# A minibinder against a bacterial integrase DNA-binding domain-containing protein

The starting design is a helical minibinder of 63 residues: STFREEMRRVRRRGGDEAAARRVLERWLRRGDPEVTRIFRELIERAGVDRENAFDLMYDILVN

Its target is a bacterial integrase DNA-binding domain-containing protein, or possibly one domain of it: MPRTVAPLTDTEIRKSKKQRLFDGGGLMLERLPSGARIWRLRYIRPSGARNRISLGAYPEVSLANARKRRDEVRALLRKGLELRRSSSPAVDGSE

A model of the two together, with the target as the first chain:
């Protein structure tokens, strides 16, 4: 039996009473005290510090759209890292 | 001077996130195409609110 965390389903989102549901890739759905449910993306800053941002509210933002938003943000973070590394193309030594 | 040069200067001086945020805000006010495009992508396509967008812009462009 695999030990991987299964991705969320729409059925799970509708039926769950949990305060936090996790989809992987840093995406989660959080229930606020107001009853609102907010998509969050957790990521590690290049400094190593943790950060958490909002990607919009469920159900206005669907699970599919929350996943697209996560992927867009993560792609931008990767591109930024690549650009910073390439800003010094004349690398002397082992870098 | 370019946006990257100003951000590099902030780093060399040991500047914090607040210093970098002020540079980002100035370049957004000036309407820089690259900075504005990334900020718009975060707000409009990824649905990120303005405060989170500044944090992400810093992490994308500086860190």
């Amino acid at each position: 039996m695999p030990r991987t965390v299964a991705p969320l389903t729409d059925t799970e989102i509708r039926k769950s009473k949990k305060q936090r549901l996790f989809d992987g890739g840093g995406l989660m759905l959080e229930r606020l005290p107001s009853g609102a449910r907010i998509w969050r993306l957790r990521y590690i800053r290049p400094s190593g510090a943790r950060n958490r941002i909002s990607l919009g509210a469920y159900p206005e933002v669907s699970l599919a759209n929350a996943r697209k938003r996560r992927d867009e943000v993560r792609a931008l973070l990767r591109k930024g890292l690549e650009l910073r590394r390439s800003s010094s193309p004349a690398v002397d030594g082992s870098e | 001077s370019t946006f990257r040069e100003e951000m590099r200067r902030v780093r060399r001086r040991g500047g914090d996130e607040a210093a970098a945020r002020r540079v980002l805000e100035r370049w957004l006010r000036r309407g820089d195409p690259e900075v504005t495009r990334i900020f718009r992508e975060l707000i409009e396509r990824a649905g990120v609110d303005r405060e989170n967008a500044f944090d992400l812009m810093y992490d994308i462009l500086v860190n």

The binder sits on the target through helices 3 and 4. On helix 3, Leu42 rests against target Leu76, and Arg45 against target Glu72. On helix 4, Asn52 meets target Ile53, while Leu56 and Ile60 cover a hydrophobic patch formed by target Tyr43, Ile53, Val73, Leu76 and Leu77. Binder Asp59 pairs with the target's own Arg45, and the terminal Asn63 lies against target Pro46.

Every structure here is predicted, and every binding outcome is inferred from those predictions rather than measured.

## p.Asp55Glu/p.Asp59Gly/p.Asn63Glu

On helix 4, binder Asp55 grazes target Tyr43, Arg45 and Asn51, while Asp59 engages target Tyr43, Arg45, Pro46 and Arg84. Binder Asn63 also contacts the last two. The binder bearing p.Asp55Glu/p.Asp59Gly/p.Asn63Glu is predicted to underperform the running best, here the starting design.

The mutant cannot be placed reliably on the target. Losing the Asp59 side chain is a plausible cause, although the three mutations are not separated here.

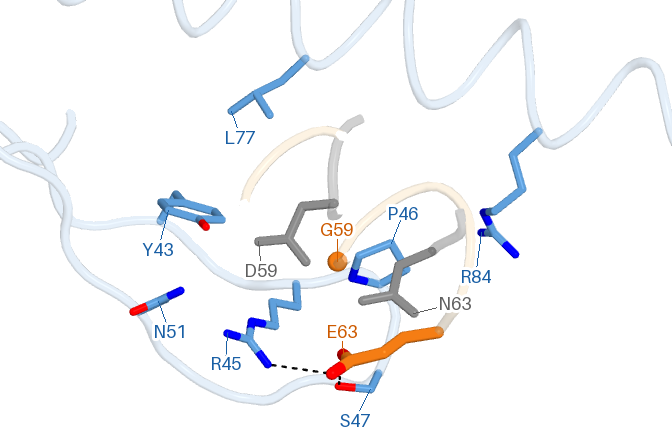
Close-up of p.Asp59Gly/p.Asn63Glu, with old side chains in gray, new ones in orange and target residues, including Tyr43, Arg45 and Pro46, in blue. Each close-up shows one of several predicted models, with close polar atoms joined by dashes; only those that persist from model to model count as bonds in the text.

## p.Arg11Glu

Binder Arg11, on helix 1, has no lasting contact with the target. The binder with p.Arg11Glu is predicted to match the running best.

Glutamate finds no partner either, which probably explains why the charge reversal is tolerated. Ties are not carried forward, so Arg11 stays.

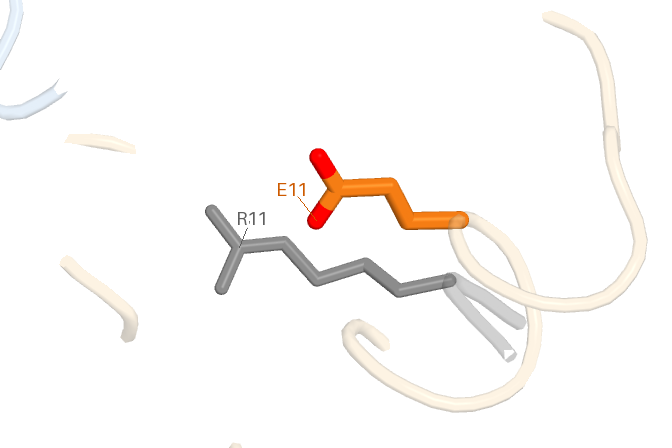
The p.Arg11Glu site, with the old binder laid onto the new pose and no target residue near enough to draw.

## p.Asp59Asn

Here p.Asp59Asn is examined. Binder Asp59 forms a salt bridge with target Arg45, hydrogen-bonds to Tyr43, leans on Pro46 and reaches Arg84 through a backbone hydrogen bond. Predicted binding is diminished by the mutation.

No dependable pose emerges. Asparagine keeps roughly the shape of aspartate but lacks its charge, suggesting that the salt bridge helps anchor helix 4.

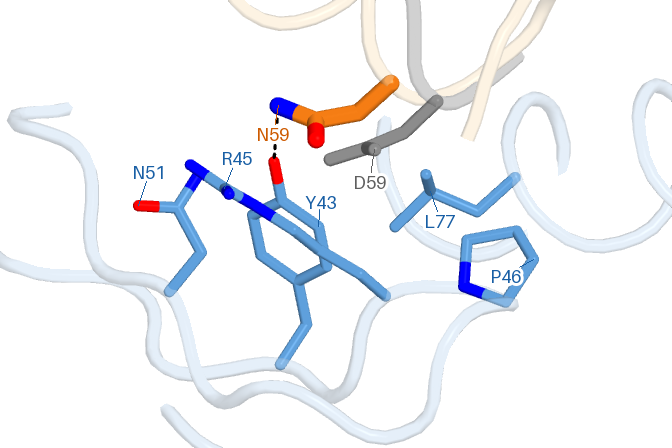
The p.Asp59Asn mutation beside target Tyr43, Arg45 and Pro46.

## p.Arg4Gln

Binder Arg4, on helix 1, only brushes target Leu83. The binder bearing p.Arg4Gln is predicted to perform like the running best.

Glutamine makes no persistent contact, so that glancing touch apparently contributes little.

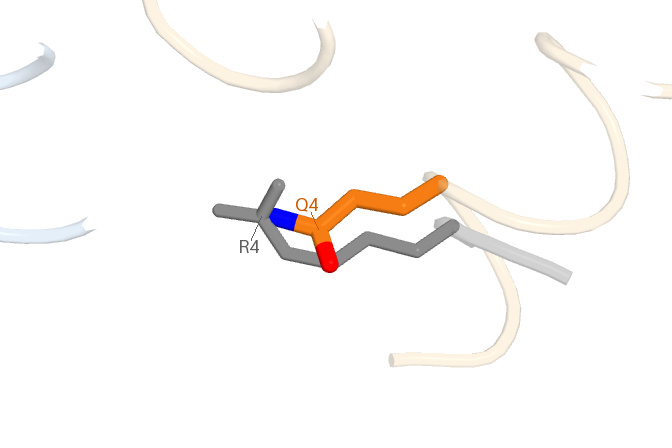
The p.Arg4Gln site, with the old binder superposed on the new pose and no target residue within drawing range.

## p.Asn52Asp

Binder Asn52, early in helix 4, lies against Ile53 on a target strand. The binder with p.Asn52Asp is predicted to outbind the running best, and the mutation is carried forward.

Aspartate keeps the Ile53 contact and adds a hydrogen bond to the backbone of target Ser54. A carboxylate is a strong acceptor for a backbone NH, which likely accounts for the gain.

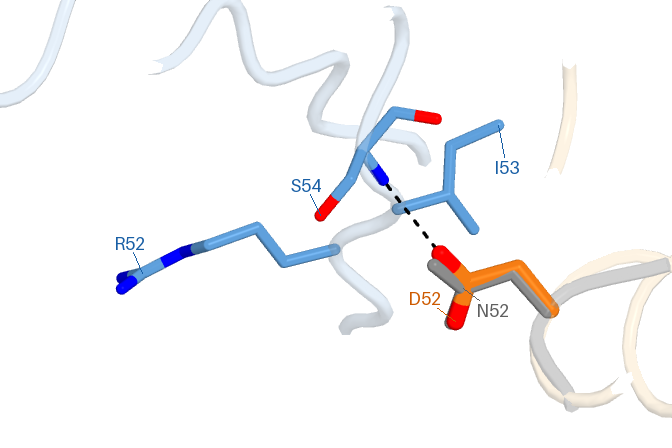
The p.Asn52Asp mutation alongside target Arg52, Ile53 and Ser54.

## p.Gly47Trp

Here p.Gly47Trp is examined. Binder Gly47, in the loop between helices 3 and 4, skims target Ser54, Leu55 and Arg69. Computed binding is diminished by the change.

Tryptophan does settle against target Arg69, but an added contact need not be a net gain. The loop may depend on glycine's small size or its access to unusual backbone angles.

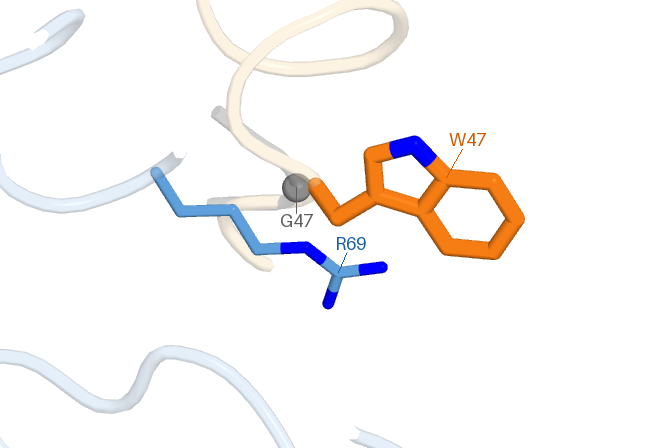
The p.Gly47Trp mutation next to target Arg69.

## p.Ile38Phe

Binder Ile38, on helix 3, just reaches target Leu76. The binder bearing p.Ile38Phe is predicted to underperform the running best by a wide margin.

Phenylalanine presses against target Leu76 and Lys79, so the contacts alone do not explain the loss. Perhaps the bulky ring keeps the rest of helix 3 from seating well.

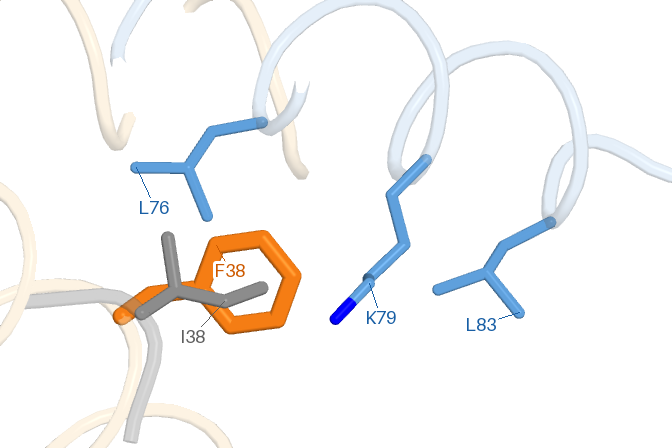
The p.Ile38Phe mutation with target Leu76, Lys79 and Leu83.

## p.Ala46Arg

Binder Ala46, at the end of helix 3, lightly touches target Leu55, Arg69, Glu72 and Val73. The binder with p.Ala46Arg is predicted to fall far below the running best.

Its position on the target becomes uncertain. Arginine is probably too long for this enclosed spot, and it would bring positive charge close to target Arg69.

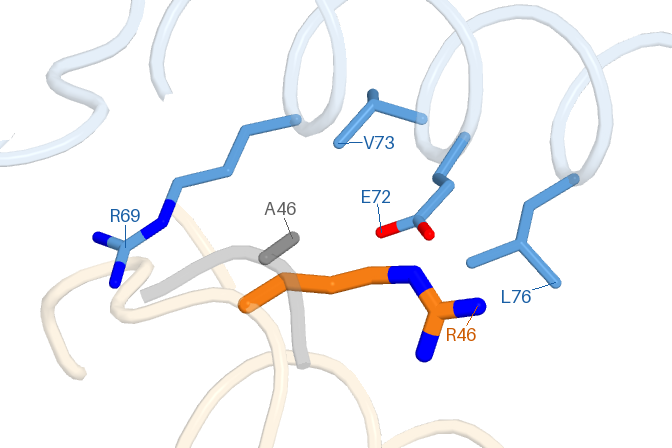
The p.Ala46Arg mutation among target Arg69, Glu72, Val73 and Leu76.

## p.Glu41Ile

Here p.Glu41Ile is examined. Binder Glu41, on helix 3, rests on target Leu76. Predicted binding is enhanced by the mutation, which joins p.Asn52Asp in the running best.

Isoleucine has the same partner, so the likely difference is chemical. A hydrophobic side chain complements leucine and avoids the cost of partly shielding a charge from water.

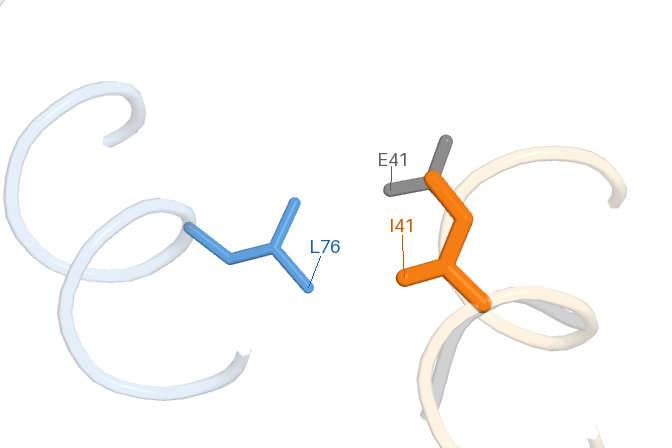
The p.Glu41Ile mutation against target Leu76.

## p.Glu5Arg

Binder Glu5, on helix 1, makes no consistent target contact. The binder bearing p.Glu5Arg is predicted to perform like the running best, and is set aside.

Arginine gains no steady partner. Elsewhere, binder Arg45 loses its packing against target Glu72, apparently at little cost.

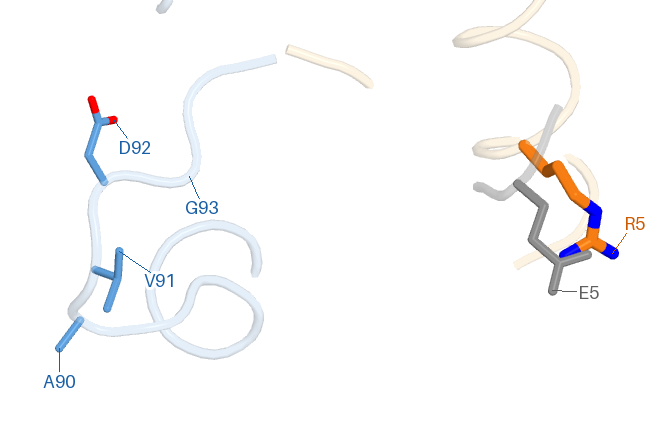
The p.Glu5Arg mutation with target Ala90, Val91, Asp92 and Gly93.

## p.Leu42Val/p.Asp59Trp/p.Asn63Val

Binder Leu42 contacts target Leu76, Asp59 holds its polar links to target Tyr43, Arg45 and Arg84, and Asn63 rests on target Pro46. The binder with p.Leu42Val/p.Asp59Trp/p.Asn63Val is predicted to underperform the running best severely.

No trustworthy pose is found. Tryptophan removes the charge at position 59, as asparagine does, and adds bulk. That could explain much of the loss, but either valine may contribute.

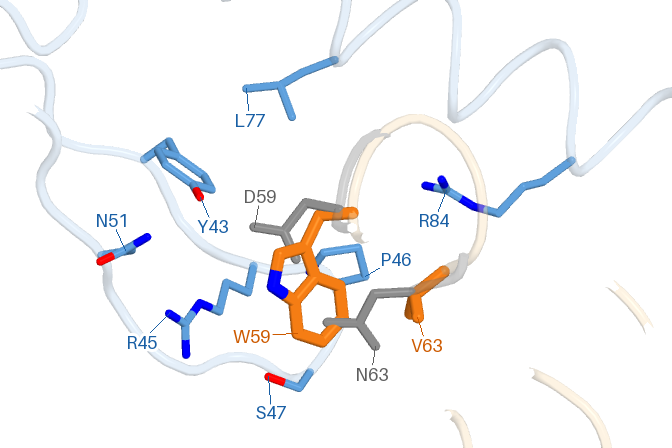
The p.Asp59Trp/p.Asn63Val mutations near target Tyr43, Arg45, Pro46 and Arg84.

## p.Leu42Ile

Here p.Leu42Ile is examined, at the helix 3 leucine that sits against target Leu76. Modelled binding is diminished by it.

Isoleucine only grazes Leu76, and binder Leu56 loses its packing on target Ile53. Leucine and isoleucine are the same size, so shape seems to matter: branching nearer the backbone may fill this space less well.

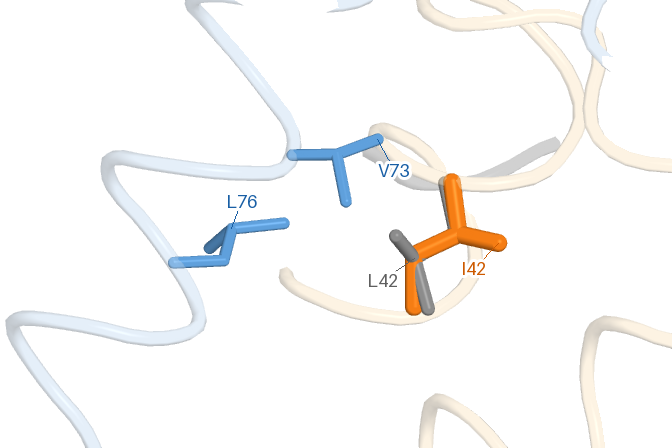
The p.Leu42Ile mutation facing target Val73 and Leu76.

## p.Asp52Glu

Binder Asp52 lies on target Ile53 and hydrogen-bonds to the Ser54 backbone. The binder bearing p.Asp52Glu is predicted to perform like the running best, so aspartate stays.

Glutamate preserves both interactions, suggesting that the carboxylate matters more than the exact length of the side chain.

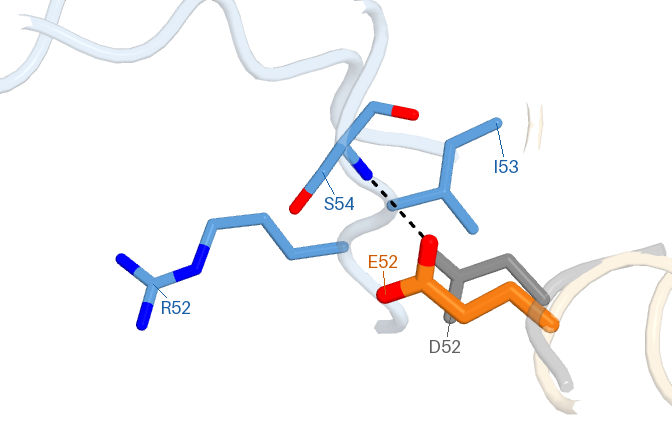
The p.Asp52Glu mutation beside target Arg52, Ile53 and Ser54.

## p.Asp55Thr

Binder Asp55, on helix 4, makes marginal contact with target Tyr43, Arg45 and Asn51. The binder with p.Asp55Thr is predicted to outbind the running best, and replaces it.

Threonine touches the same residues just as lightly, so the contacts leave the gain unexplained. One possibility is less repulsion along a helix face that already carries Asp52 and Asp59.

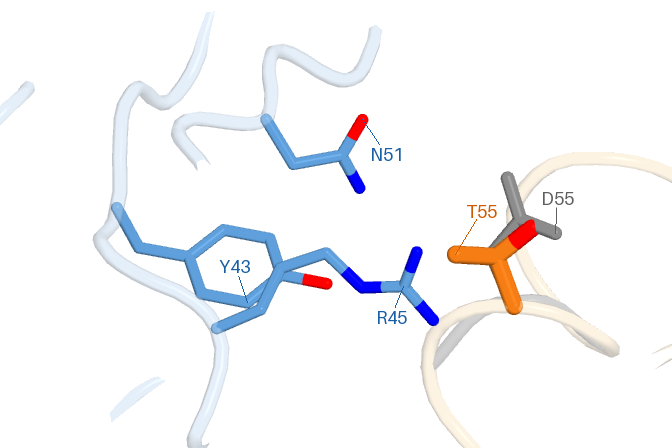
The p.Asp55Thr mutation with target Tyr43, Arg45 and Asn51.

## p.Asp49Ser

Here p.Asp49Ser is examined. Binder Asp49, in the loop before helix 4, has no stable target contact. Predicted binding is essentially unaffected, and the mutation is not kept.

Serine also stays clear of the target, so this loop charge seems dispensable.

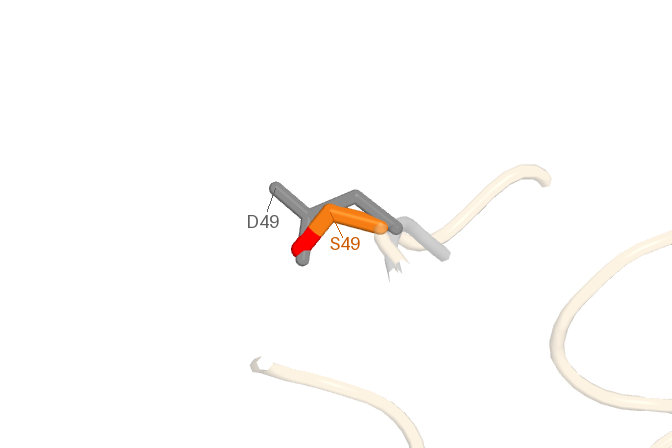
The p.Asp49Ser site, with no target residue close enough to show.

## p.Leu24Met/p.Ile38Val/p.Ile43Val

In the running best, binder Ile38 now packs against target Leu76, while Leu24 on helix 2 and Ile43 on helix 3 lack steady target contacts. The binder bearing p.Leu24Met/p.Ile38Val/p.Ile43Val is predicted to outperform the running best, and all three mutations are carried forward.

Val38 still meets Leu76, and Met24 and Val43 remain off the interface. Elsewhere, binder Leu42 gains packing on target Val73, Ala46 settles on target Arg69, and Asn63 regains a backbone hydrogen bond to target Arg84. Subtle repacking may let helix 3 sit more snugly, but no single mutation can be credited.

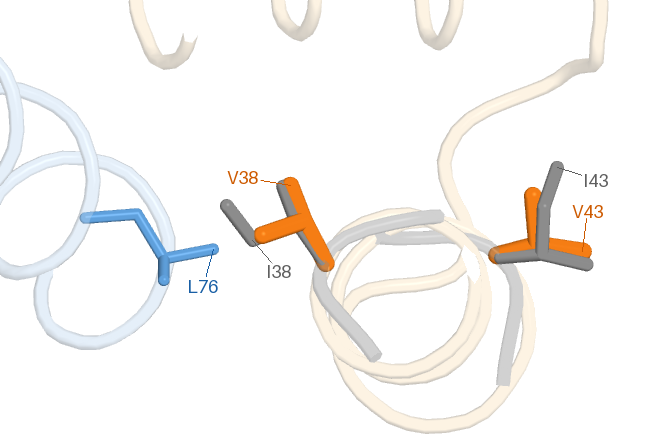
The p.Ile38Val/p.Ile43Val mutations with target Leu76.

## p.Arg45Ala/p.Val48Gly/p.Val62Met

Binder Arg45 now forms a salt bridge with target Glu72. Loop residue Val48 skims target Ile53, Ser54, Leu55 and Val73, and Val62 on helix 4 brushes target Arg84. The binder with p.Arg45Ala/p.Val48Gly/p.Val62Met is predicted to underperform the running best greatly.

The binder shifts on the target. Ala45 meets target Arg69, Met62 meets target Pro46, and Gly48 has no lasting contact. New contacts form elsewhere with target Arg69, Gly80 and Leu81, but binder Ile41, Leu42 and Ala46 lose their packing on target Leu76, Val73 and Arg69, respectively. The missing salt bridge, a looser loop or the longer methionine could each help unseat helix 3.

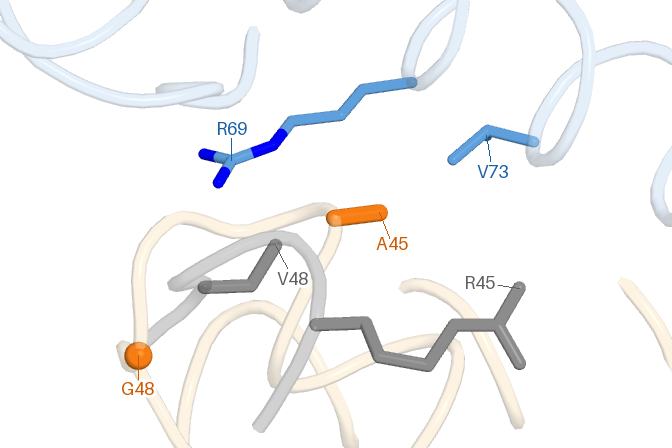
The p.Arg45Ala/p.Val48Gly mutations near target Arg69 and Val73, with the old binder laid onto the new pose.

## p.Asp52Leu

Here p.Asp52Leu is examined, at the binder aspartate that contacts target Ile53 and hydrogen-bonds to the Ser54 backbone. Predicted binding is sharply diminished by it.

Leucine rests against Ser54, and both earlier interactions disappear. Its side chain cannot hydrogen-bond, which fits the inference that this site prefers a charged acceptor, with neutral asparagine a weaker substitute.

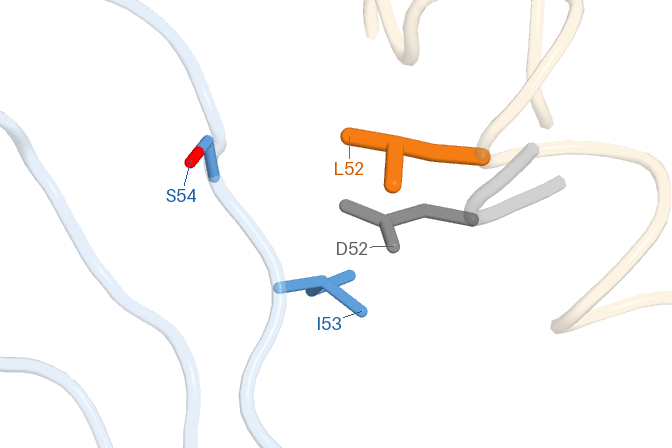
The p.Asp52Leu mutation beside target Ile53 and Ser54.

## The resulting design

The overall best carries p.Leu24Met/p.Ile38Val/p.Glu41Ile/p.Ile43Val/p.Asn52Asp/p.Asp55Thr: STFREEMRRVRRRGGDEAAARRVMERWLRRGDPEVTRVFRILVERAGVDREDAFTLMYDILVN

It is predicted to bind far better than the starting design, and its interface is modelled with confidence. That interface also includes a salt bridge from binder Glu17, on helix 2, to target Arg45.

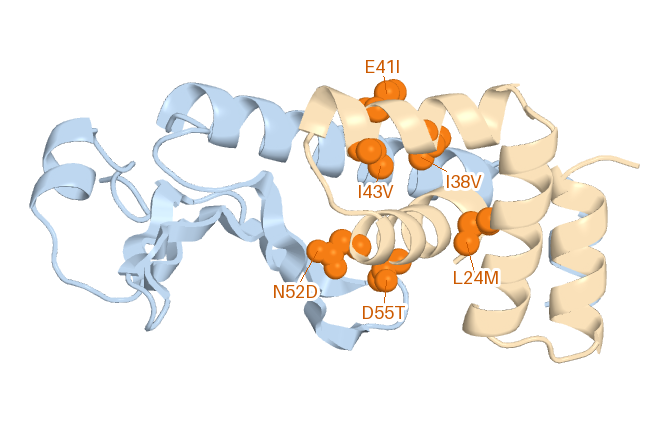
The whole final complex, with the target in pale blue, the binder in pale orange and side chains that differ from the start as orange spheres.

## What this target wants from a binder

The predictions favor a closely fitted aliphatic surface over target Val73, Leu76 and Leu77. Binder Val38, Ile41 and Leu42 supply it from helix 3, and Leu56 and Ile60 from helix 4, although the case for those last two rests on contacts alone.

Around that patch, they favor carboxylates at two binder positions: aspartate or glutamate at 52 for the target Ser54 backbone, and aspartate at 59 for target Tyr43 and Arg45. Between them, threonine is preferred to aspartate at 55. Binder Arg45 complements target Glu72, though it is never mutated alone. The changes tried at binder positions 4, 5, 11 and 49 matter little.

The predictions disfavor bulky side chains at binder positions 38, 46 and 47, where valine, alanine and glycine fit. They also argue against branching near the backbone at 42, a hydrophobic residue at 52, and loss of the negative charge at 59.